# Tuning an antibody against ribosomal protein bS16

The target is bS16, a protein of the bacterial small ribosomal subunit. The structures and outcomes here are model predictions, so experiments might show something different.

Target sequence: MSVKLRLTRMGNKKRSFFRIVATNTASRRDGRPLEFLGYYNPQVSPADIKIDTDKVQKWMDLGAEMSDTVRSLMKQYAKKADA

The starting binder is an antibody Fv with a heavy chain (HC) and a light chain (LC), each numbered sequentially.

Starting design: VH: QVQLPESGPRLVKPSETLSLTCSVSGESISIGIPNDTWIRQHPGKGLEWIGNIPFNESPFYSPSLKTRLTISIDTSKNQFYLRLNSATAADTAVYYCARDMVPIDGETDSDEDKIVWGQGTTVTVSS VL: DIVMTQSPLSLPVTPGEPASISCRSSQSSSNKILKFLRDWYLQKPGQSPQLLIYLARYRASGVPDRFSGSGSGTYFTLKISRVEAEDVGVYYCMQALKAPDTFGQGTKVEIK

Predicted starting complex, target first:
């Protein structure tokens, strides 16, 4: 089983809210996430980012891949968390 | 195919403003989460982070440059900018820009990696 | 500022042999995942930097399997299982945990 951490869009292009999820890369049509890891709300300023780092750590330890968007959000989240 | 040319004056007089533009072009221009970064490299030295501007956020600046530094973005032109006021010889360096933007597709998974680096531009500050 | 200290600073290699570069961070994060937030970059001669490894252990897109990263907290390692001639250049570790982002001094890898 191949797992990837990625964003899924909630809402539409004009009013987007995103969930950060672990998904099975082999089953695109399933659409159901394996686990919810947090969210990203770009509709507010500053953008609202929440990441459950224990769950992310779990999936990283299991060898999950990560989309470039999640990688970018992890970096942005890190700066906010340590500020 | 995707390119980030840096442009701006290559010779800057001391006390004047160092001003660079990074233009993002190519097929990868799409809706995503940009995080736009400026880095420089002094002659014969390693890399130095200048600052970055995440999507829908205020910029983060290097503390040593913060009082002179402005980073901004124009999403309609797909460009981002570096302005460093009161330039000195110590600002002579190769300047690199980078964009980390991945398209978000709510219907299908995108495998596109959109981290793109500029080729670098040398800026000399001399009297 | 978080200081990133690389070792060695110069690494002559023979193609086909393994290579290892270490990096120490002067600080770590108490956050479980943020303690992995260290990247590795390669700057080949005459080129811009390119990302090799992020979050201490993930290869960037297009990076060959011979590159691997490990570590957490304050100690990080980049390994090349079998060095190739195209791997020459300067390798930098980097932290983006706390502003300012900082790089190590660089490790120059060259064919001897």

LC Ile33 nestles against target helix residues Thr53, Val56, Gln57, Met60 and Met74, while HC Ile33 covers target Tyr40, Thr69 and Leu73. Acidic binder residues form salt bridges with target Lys4, Lys75, Lys79 and Lys80.

## 1. HC Pro54Tyr and LC Leu34Phe

Per the model, this pair probably boosts affinity, and both mutations carry forward.

In CDR-H2, HC Tyr54 keeps proline's contact with target Gln76. In CDR-L1, LC Phe34 reaches target Tyr77 as well as Ala78. The larger rings may bury more helix surface, though neither is tested alone.

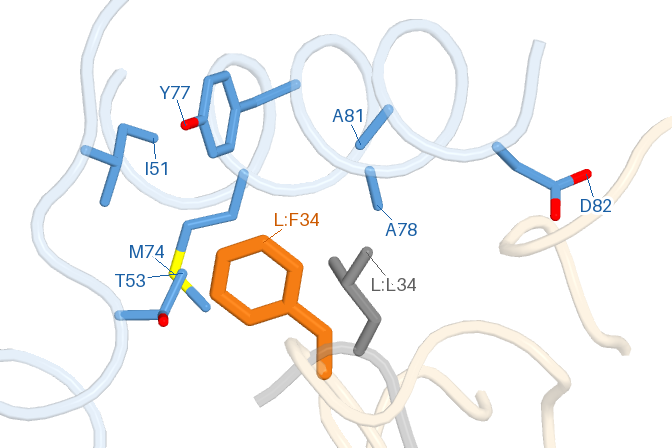
LC Leu34Phe near target Tyr77 and Ala78, with the old side chain gray, the new one orange and target residues blue. The close-ups each come from a single predicted structure, whose polar contacts are dashed; a bond that most other predictions lack is treated as absent in the text.

## 2. HC Phe55His and LC Asp39Ser

With these mutations in place, the candidate is predicted to underperform the best design so far.

HC Phe55 originally rests on target Pro42, and LC Asp39 pairs with target Lys75. Histidine is more polar and serine lacks the charge, but the model cannot place this candidate reliably, so the cause is uncertain.

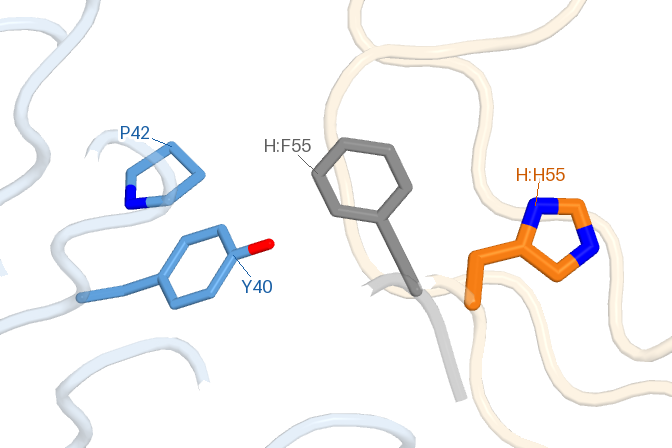
HC Phe55His with target Tyr40 and Pro42.

## 3. HC Asn35Glu, Asp105Tyr and Asp113Val

The takeaway for this trio is that predicted binding improves, so all three stay.

HC Asn35 only grazes target Ser72, whereas glutamate forms a salt bridge with target Lys75. HC Val113 packs against target Asp68, plausibly relieving repulsion between aspartates. HC position 105 makes no lasting contact either way.

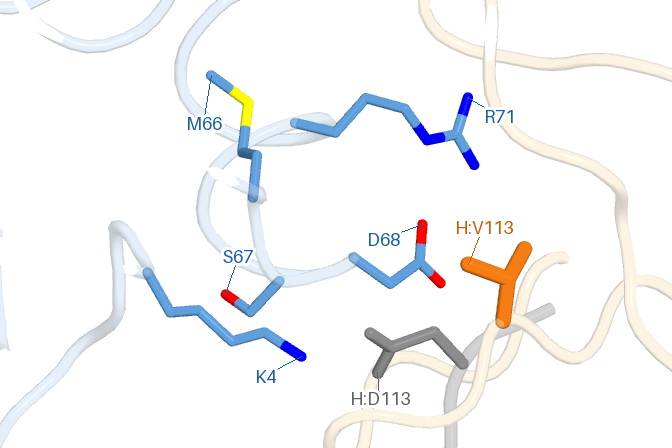
HC Asp113Val near target Asp68 and Arg71.

## 4. HC Asn52Glu and Glu112Arg

This pair is probably neutral in the model and is not kept.

HC Glu52 turns a glancing contact with target Lys79 into a salt bridge, while HC Arg112 loses its slight touch on target Asp68. LC Leu37 also leaves target Met74 and Lys75, perhaps offsetting the new bridge.

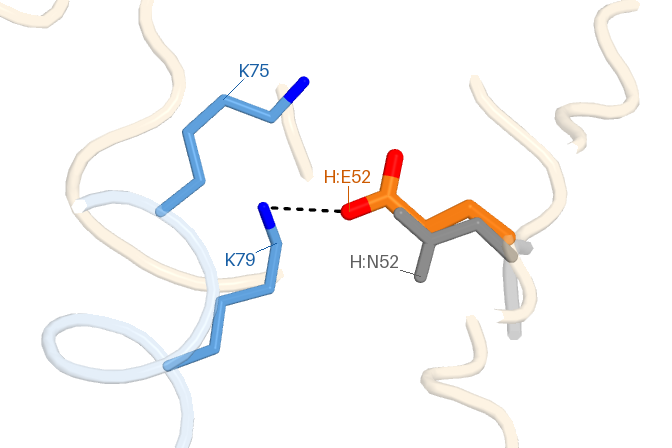
HC Asn52Glu near target Lys75 and Lys79.

## 5. HC Val102Ala and Glu107Asn

The model suggests these CDR-H3 mutations raise affinity, and both join the best design so far.

HC Ala102 retains valine's packing against target Asp68, adds Thr69, and hydrogen-bonds to Asp68 through its own backbone. A smaller side chain may let the loop settle closer. HC Asn107 stays peripheral, no longer brushing acidic target Asp30. Elsewhere, HC Ile33 gains a backbone hydrogen bond to target Ser72.

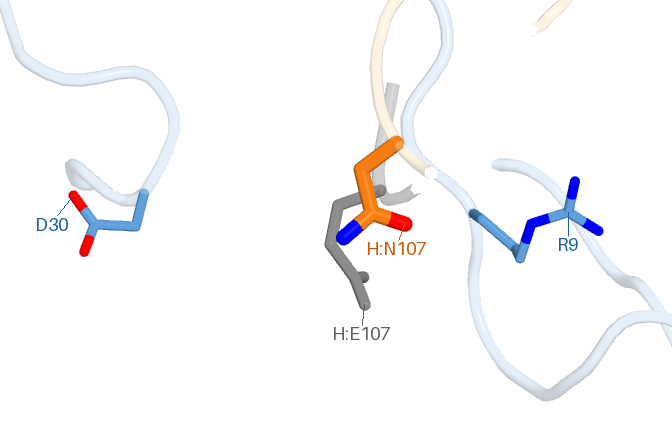
HC Glu107Asn near target Arg9 and Asp30.

## 6. HC Asp100Glu and LC Ile33Val

Carrying these mutations, the candidate is expected to trail the best design so far.

HC Glu100 bridges to target Lys75 as well as Arg71, but remains near the like-charged Asp68. The shorter LC Val33 loses target Gln57. The backbone hydrogen bonds from HC Ile33 and Ala102 disappear, which may outweigh the added charge pair.

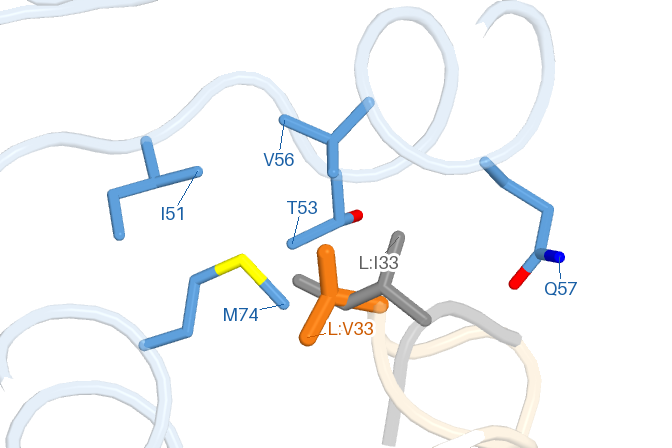
LC Ile33Val among target Thr53, Val56, Gln57 and Met74.

## 7. HC Ile31Asp and LC Ile33Val

Here predicted binding holds steady, and neither mutation is adopted.

HC position 31, previously without a stable contact, gains a salt bridge to target Arg9. LC Val33 now keeps all of isoleucine's partners. Valine therefore seems tolerable, casting suspicion on HC Asp100Glu in candidate 6, although the new bridge could mask a cost.

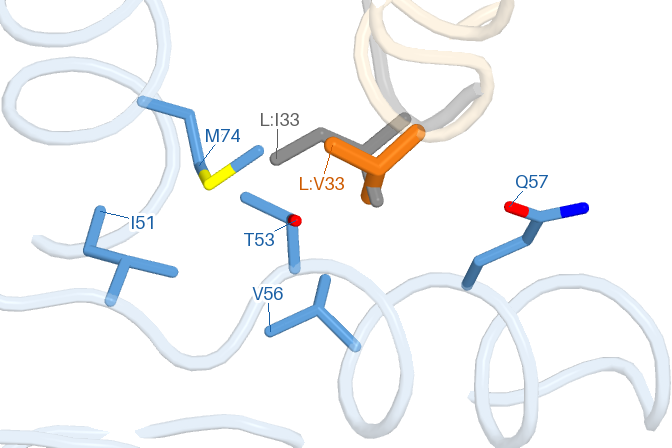
LC Ile33Val beside target Thr53, Val56, Gln57 and Met74.

## 8. HC Pro103Gly and LC Phe34Tyr

This combination is modelled as a probably worse binder.

LC Tyr34 adds target Thr53 and Met74 to phenylalanine's contacts. HC position 103 stays marginal, yet HC Ile104 loses target Thr69 and HC Val113 loses target Asp68. Replacing rigid proline with flexible glycine may loosen CDR-H3.

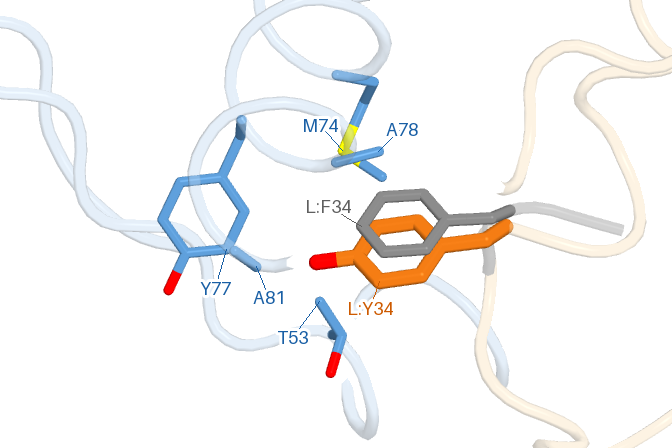
LC Phe34Tyr near target Thr53, Met74, Tyr77 and Ala78.

## 9. HC Phe60Tyr and LC Leu97Met

Per the model, these mutations probably leave affinity unchanged, and they are set aside.

Either ring at HC position 60 lies against target Lys79, so the hydroxyl appears to add little. LC Met97, like leucine, only skims the surface around target Asp82.

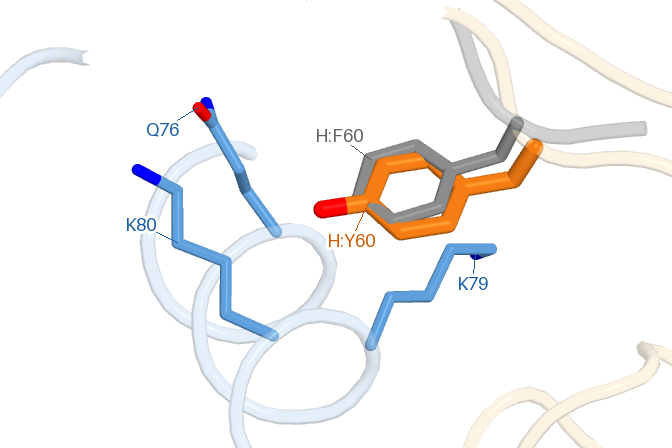
HC Phe60Tyr near target Gln76, Lys79 and Lys80.

## 10. HC Ser110Arg, LC Tyr54Asp and LC Arg57Lys

With this trio in place, the candidate is predicted to fall far below the best design so far.

At framework position LC 54, aspartate adds a salt bridge to the existing contact with target Arg71, but sits near target Asp68, where repulsion is plausible. LC Lys57 loses arginine's hydrogen bonds to the backbone of target Met60 and Ala64. HC Arg110 gives up serine's light contacts with target Lys4, Ser67 and Asp68.

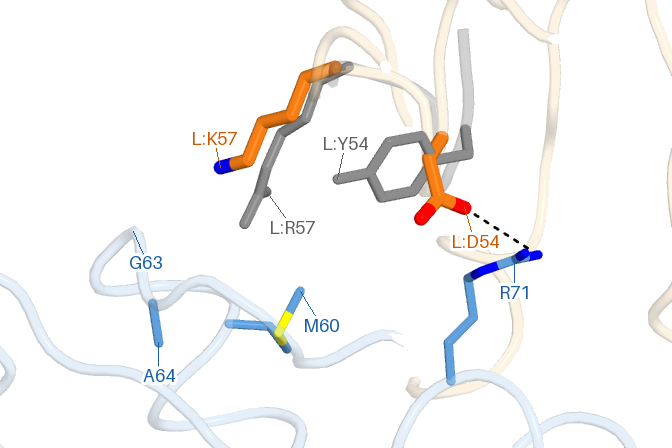
LC Arg57Lys and Tyr54Asp with target Met60, Gly63, Ala64 and Arg71.

## 11. HC Tyr54Phe and LC Arg57Ala

The takeaway for this pair is little change in computed binding, and it is not retained.

HC Phe54 still covers target Lys75 and Gln76, but lacks the hydroxyl to hydrogen-bond with Lys79. LC Ala57 drops arginine's contacts altogether. Those hydrogen bonds look dispensable, so their loss alone is unlikely to explain candidate 10.

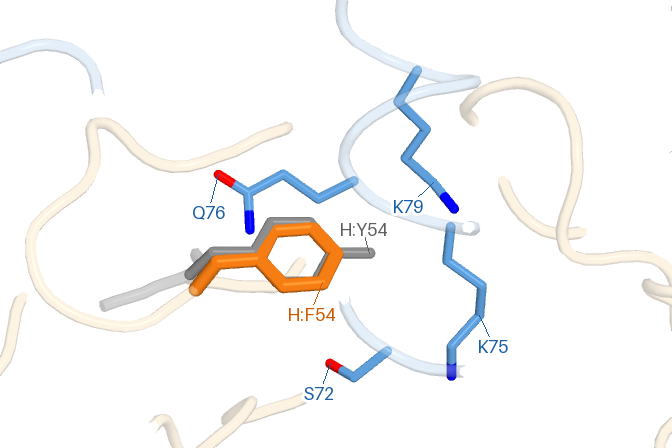
HC Tyr54Phe near target Lys75, Gln76 and Lys79.

## 12. HC Tyr54Phe and LC Arg57Ser

This pairing is probably neutral in the model, leaving the best design so far unchanged.

HC Phe54 now packs against target Lys79 too, while LC Ser57 finds no lasting partner. Again, the ring seems to suffice without its hydroxyl.

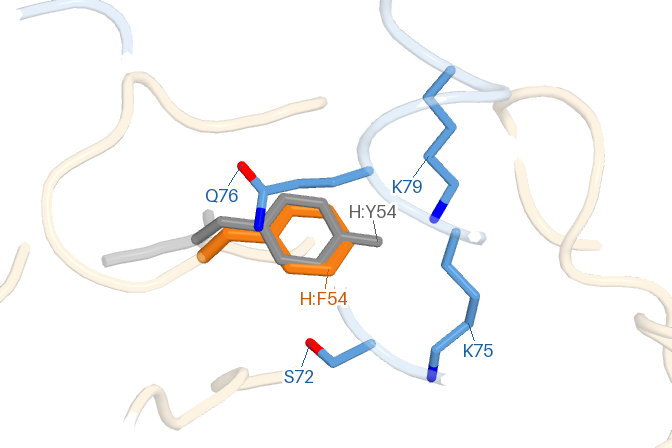
HC Tyr54Phe beside target Ser72, Lys75, Gln76 and Lys79.

## 13. HC Ile33Arg, LC Phe34Ala and LC Leu97His

According to the model, these mutations probably do not alter affinity, and none carries forward.

HC Arg33 trades isoleucine's hydrophobic patch for hydrogen bonds with target Tyr40 and Pro42. LC Ala34 loses target Tyr77 and Ala78, while LC His97 gains a backbone-to-backbone hydrogen bond with target Lys79. Polar gains may balance the lost packing.

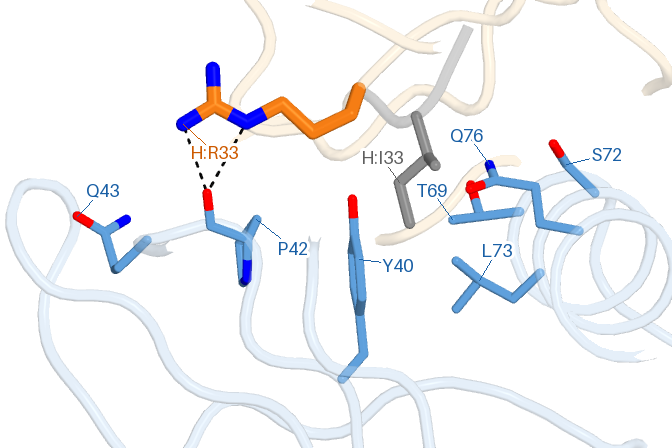
HC Ile33Arg near target Tyr40, Pro42, Thr69 and Leu73.

## 14. HC Phe60Glu, Ser110Gly and Glu112Arg

With these changes, the candidate is predicted to underperform the best design so far by a wide margin.

HC Glu60 swaps ring packing on target Lys79 for a salt bridge, while HC Gly110 and Arg112 remain marginal near target Asp68. Since HC Glu112Arg also appears in neutral candidate 4, the lost ring or a more flexible CDR-H3 is the likelier cause.

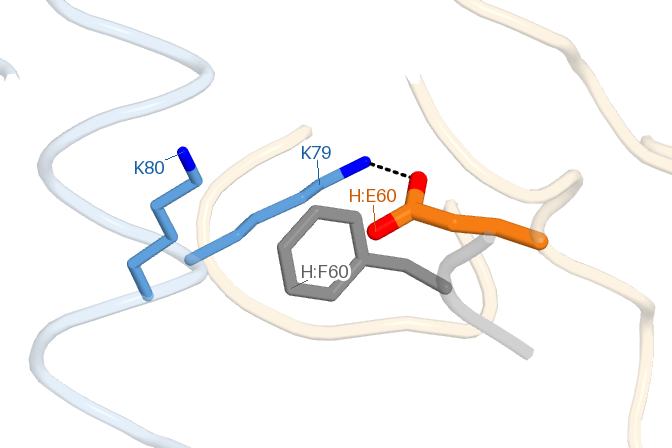
HC Phe60Glu near target Lys79 and Lys80.

## 15. HC Glu35Leu, Phe60Trp and Asp109Trp

Here predicted binding deteriorates sharply.

Leucine cannot reproduce HC Glu35's salt bridge to target Lys75, and tryptophan at HC 60 needs more room beside target Lys79. HC Asp109 hydrogen-bonds to target Ser67, Thr69 and the Leu7 backbone, a polar niche that tryptophan may not fit. With no dependable pose, these explanations remain tentative.

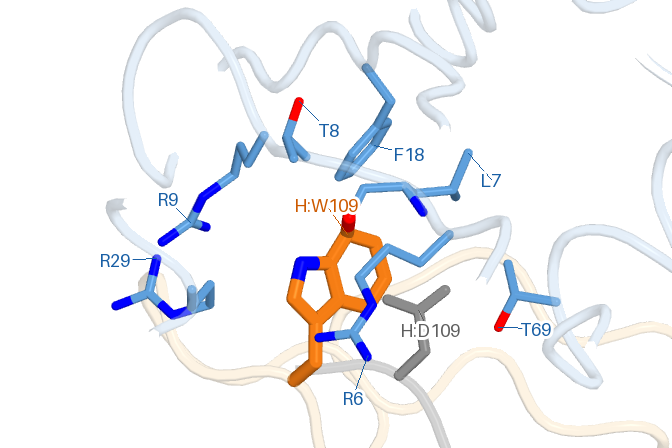
HC Asp109Trp near target Arg6, Leu7 and Thr69.

## The resulting design

Candidate 5 is the overall best, predicted to bind far better than the start, with moderate confidence in its interface. It carries HC Asn35Glu, Pro54Tyr, Val102Ala, Asp105Tyr, Glu107Asn and Asp113Val, plus LC Leu34Phe.

Final design: VH: QVQLPESGPRLVKPSETLSLTCSVSGESISIGIPEDTWIRQHPGKGLEWIGNIYFNESPFYSPSLKTRLTISIDTSKNQFYLRLNSATAADTAVYYCARDMAPIYGNTDSDEVKIVWGQGTTVTVSS VL: DIVMTQSPLSLPVTPGEPASISCRSSQSSSNKIFKFLRDWYLQKPGQSPQLLIYLARYRASGVPDRFSGSGSGTYFTLKISRVEAEDVGVYYCMQALKAPDTFGQGTKVEIK

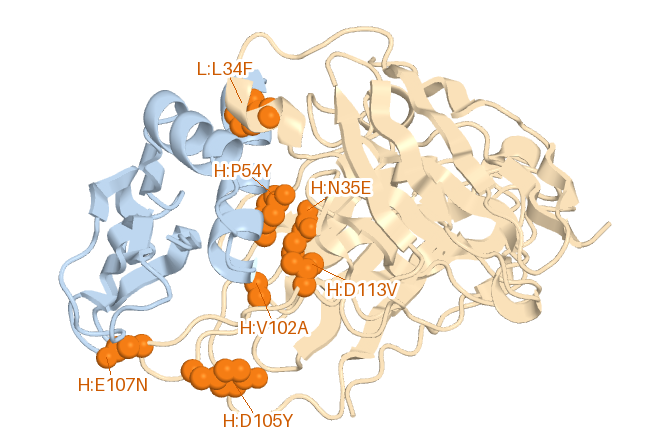
The final complex, with the target pale blue, the binder pale orange and side chains that differ from the start as orange spheres.

## What bS16 wants from a binder

Because mutations come in groups, individual preferences are inferences. The predictions favor aromatic rings at HC 54 and 60 along target Lys75, Gln76 and Lys79, and an aliphatic residue at LC 33 against target Val56 and Met74. Acids at HC 35, LC 39 and LC 101 complement target Lys75, Arg71 and Lys79, respectively.

Around target Asp68 and Thr69, they favor small nonpolar residues at HC 102 and 113, with HC Asp109 supplying hydrogen bonds. LC 57 tolerates small replacements, and HC Ile33 and LC Phe34 can be exchanged, at least in combination.

The predictions argue against new acids near target Asp68, glycines at HC 103 or 110, and replacing HC Ser110 with arginine or HC Asp109 with a bulky ring. Above all, they give no reason to add a salt bridge at the expense of existing packing and backbone hydrogen bonds.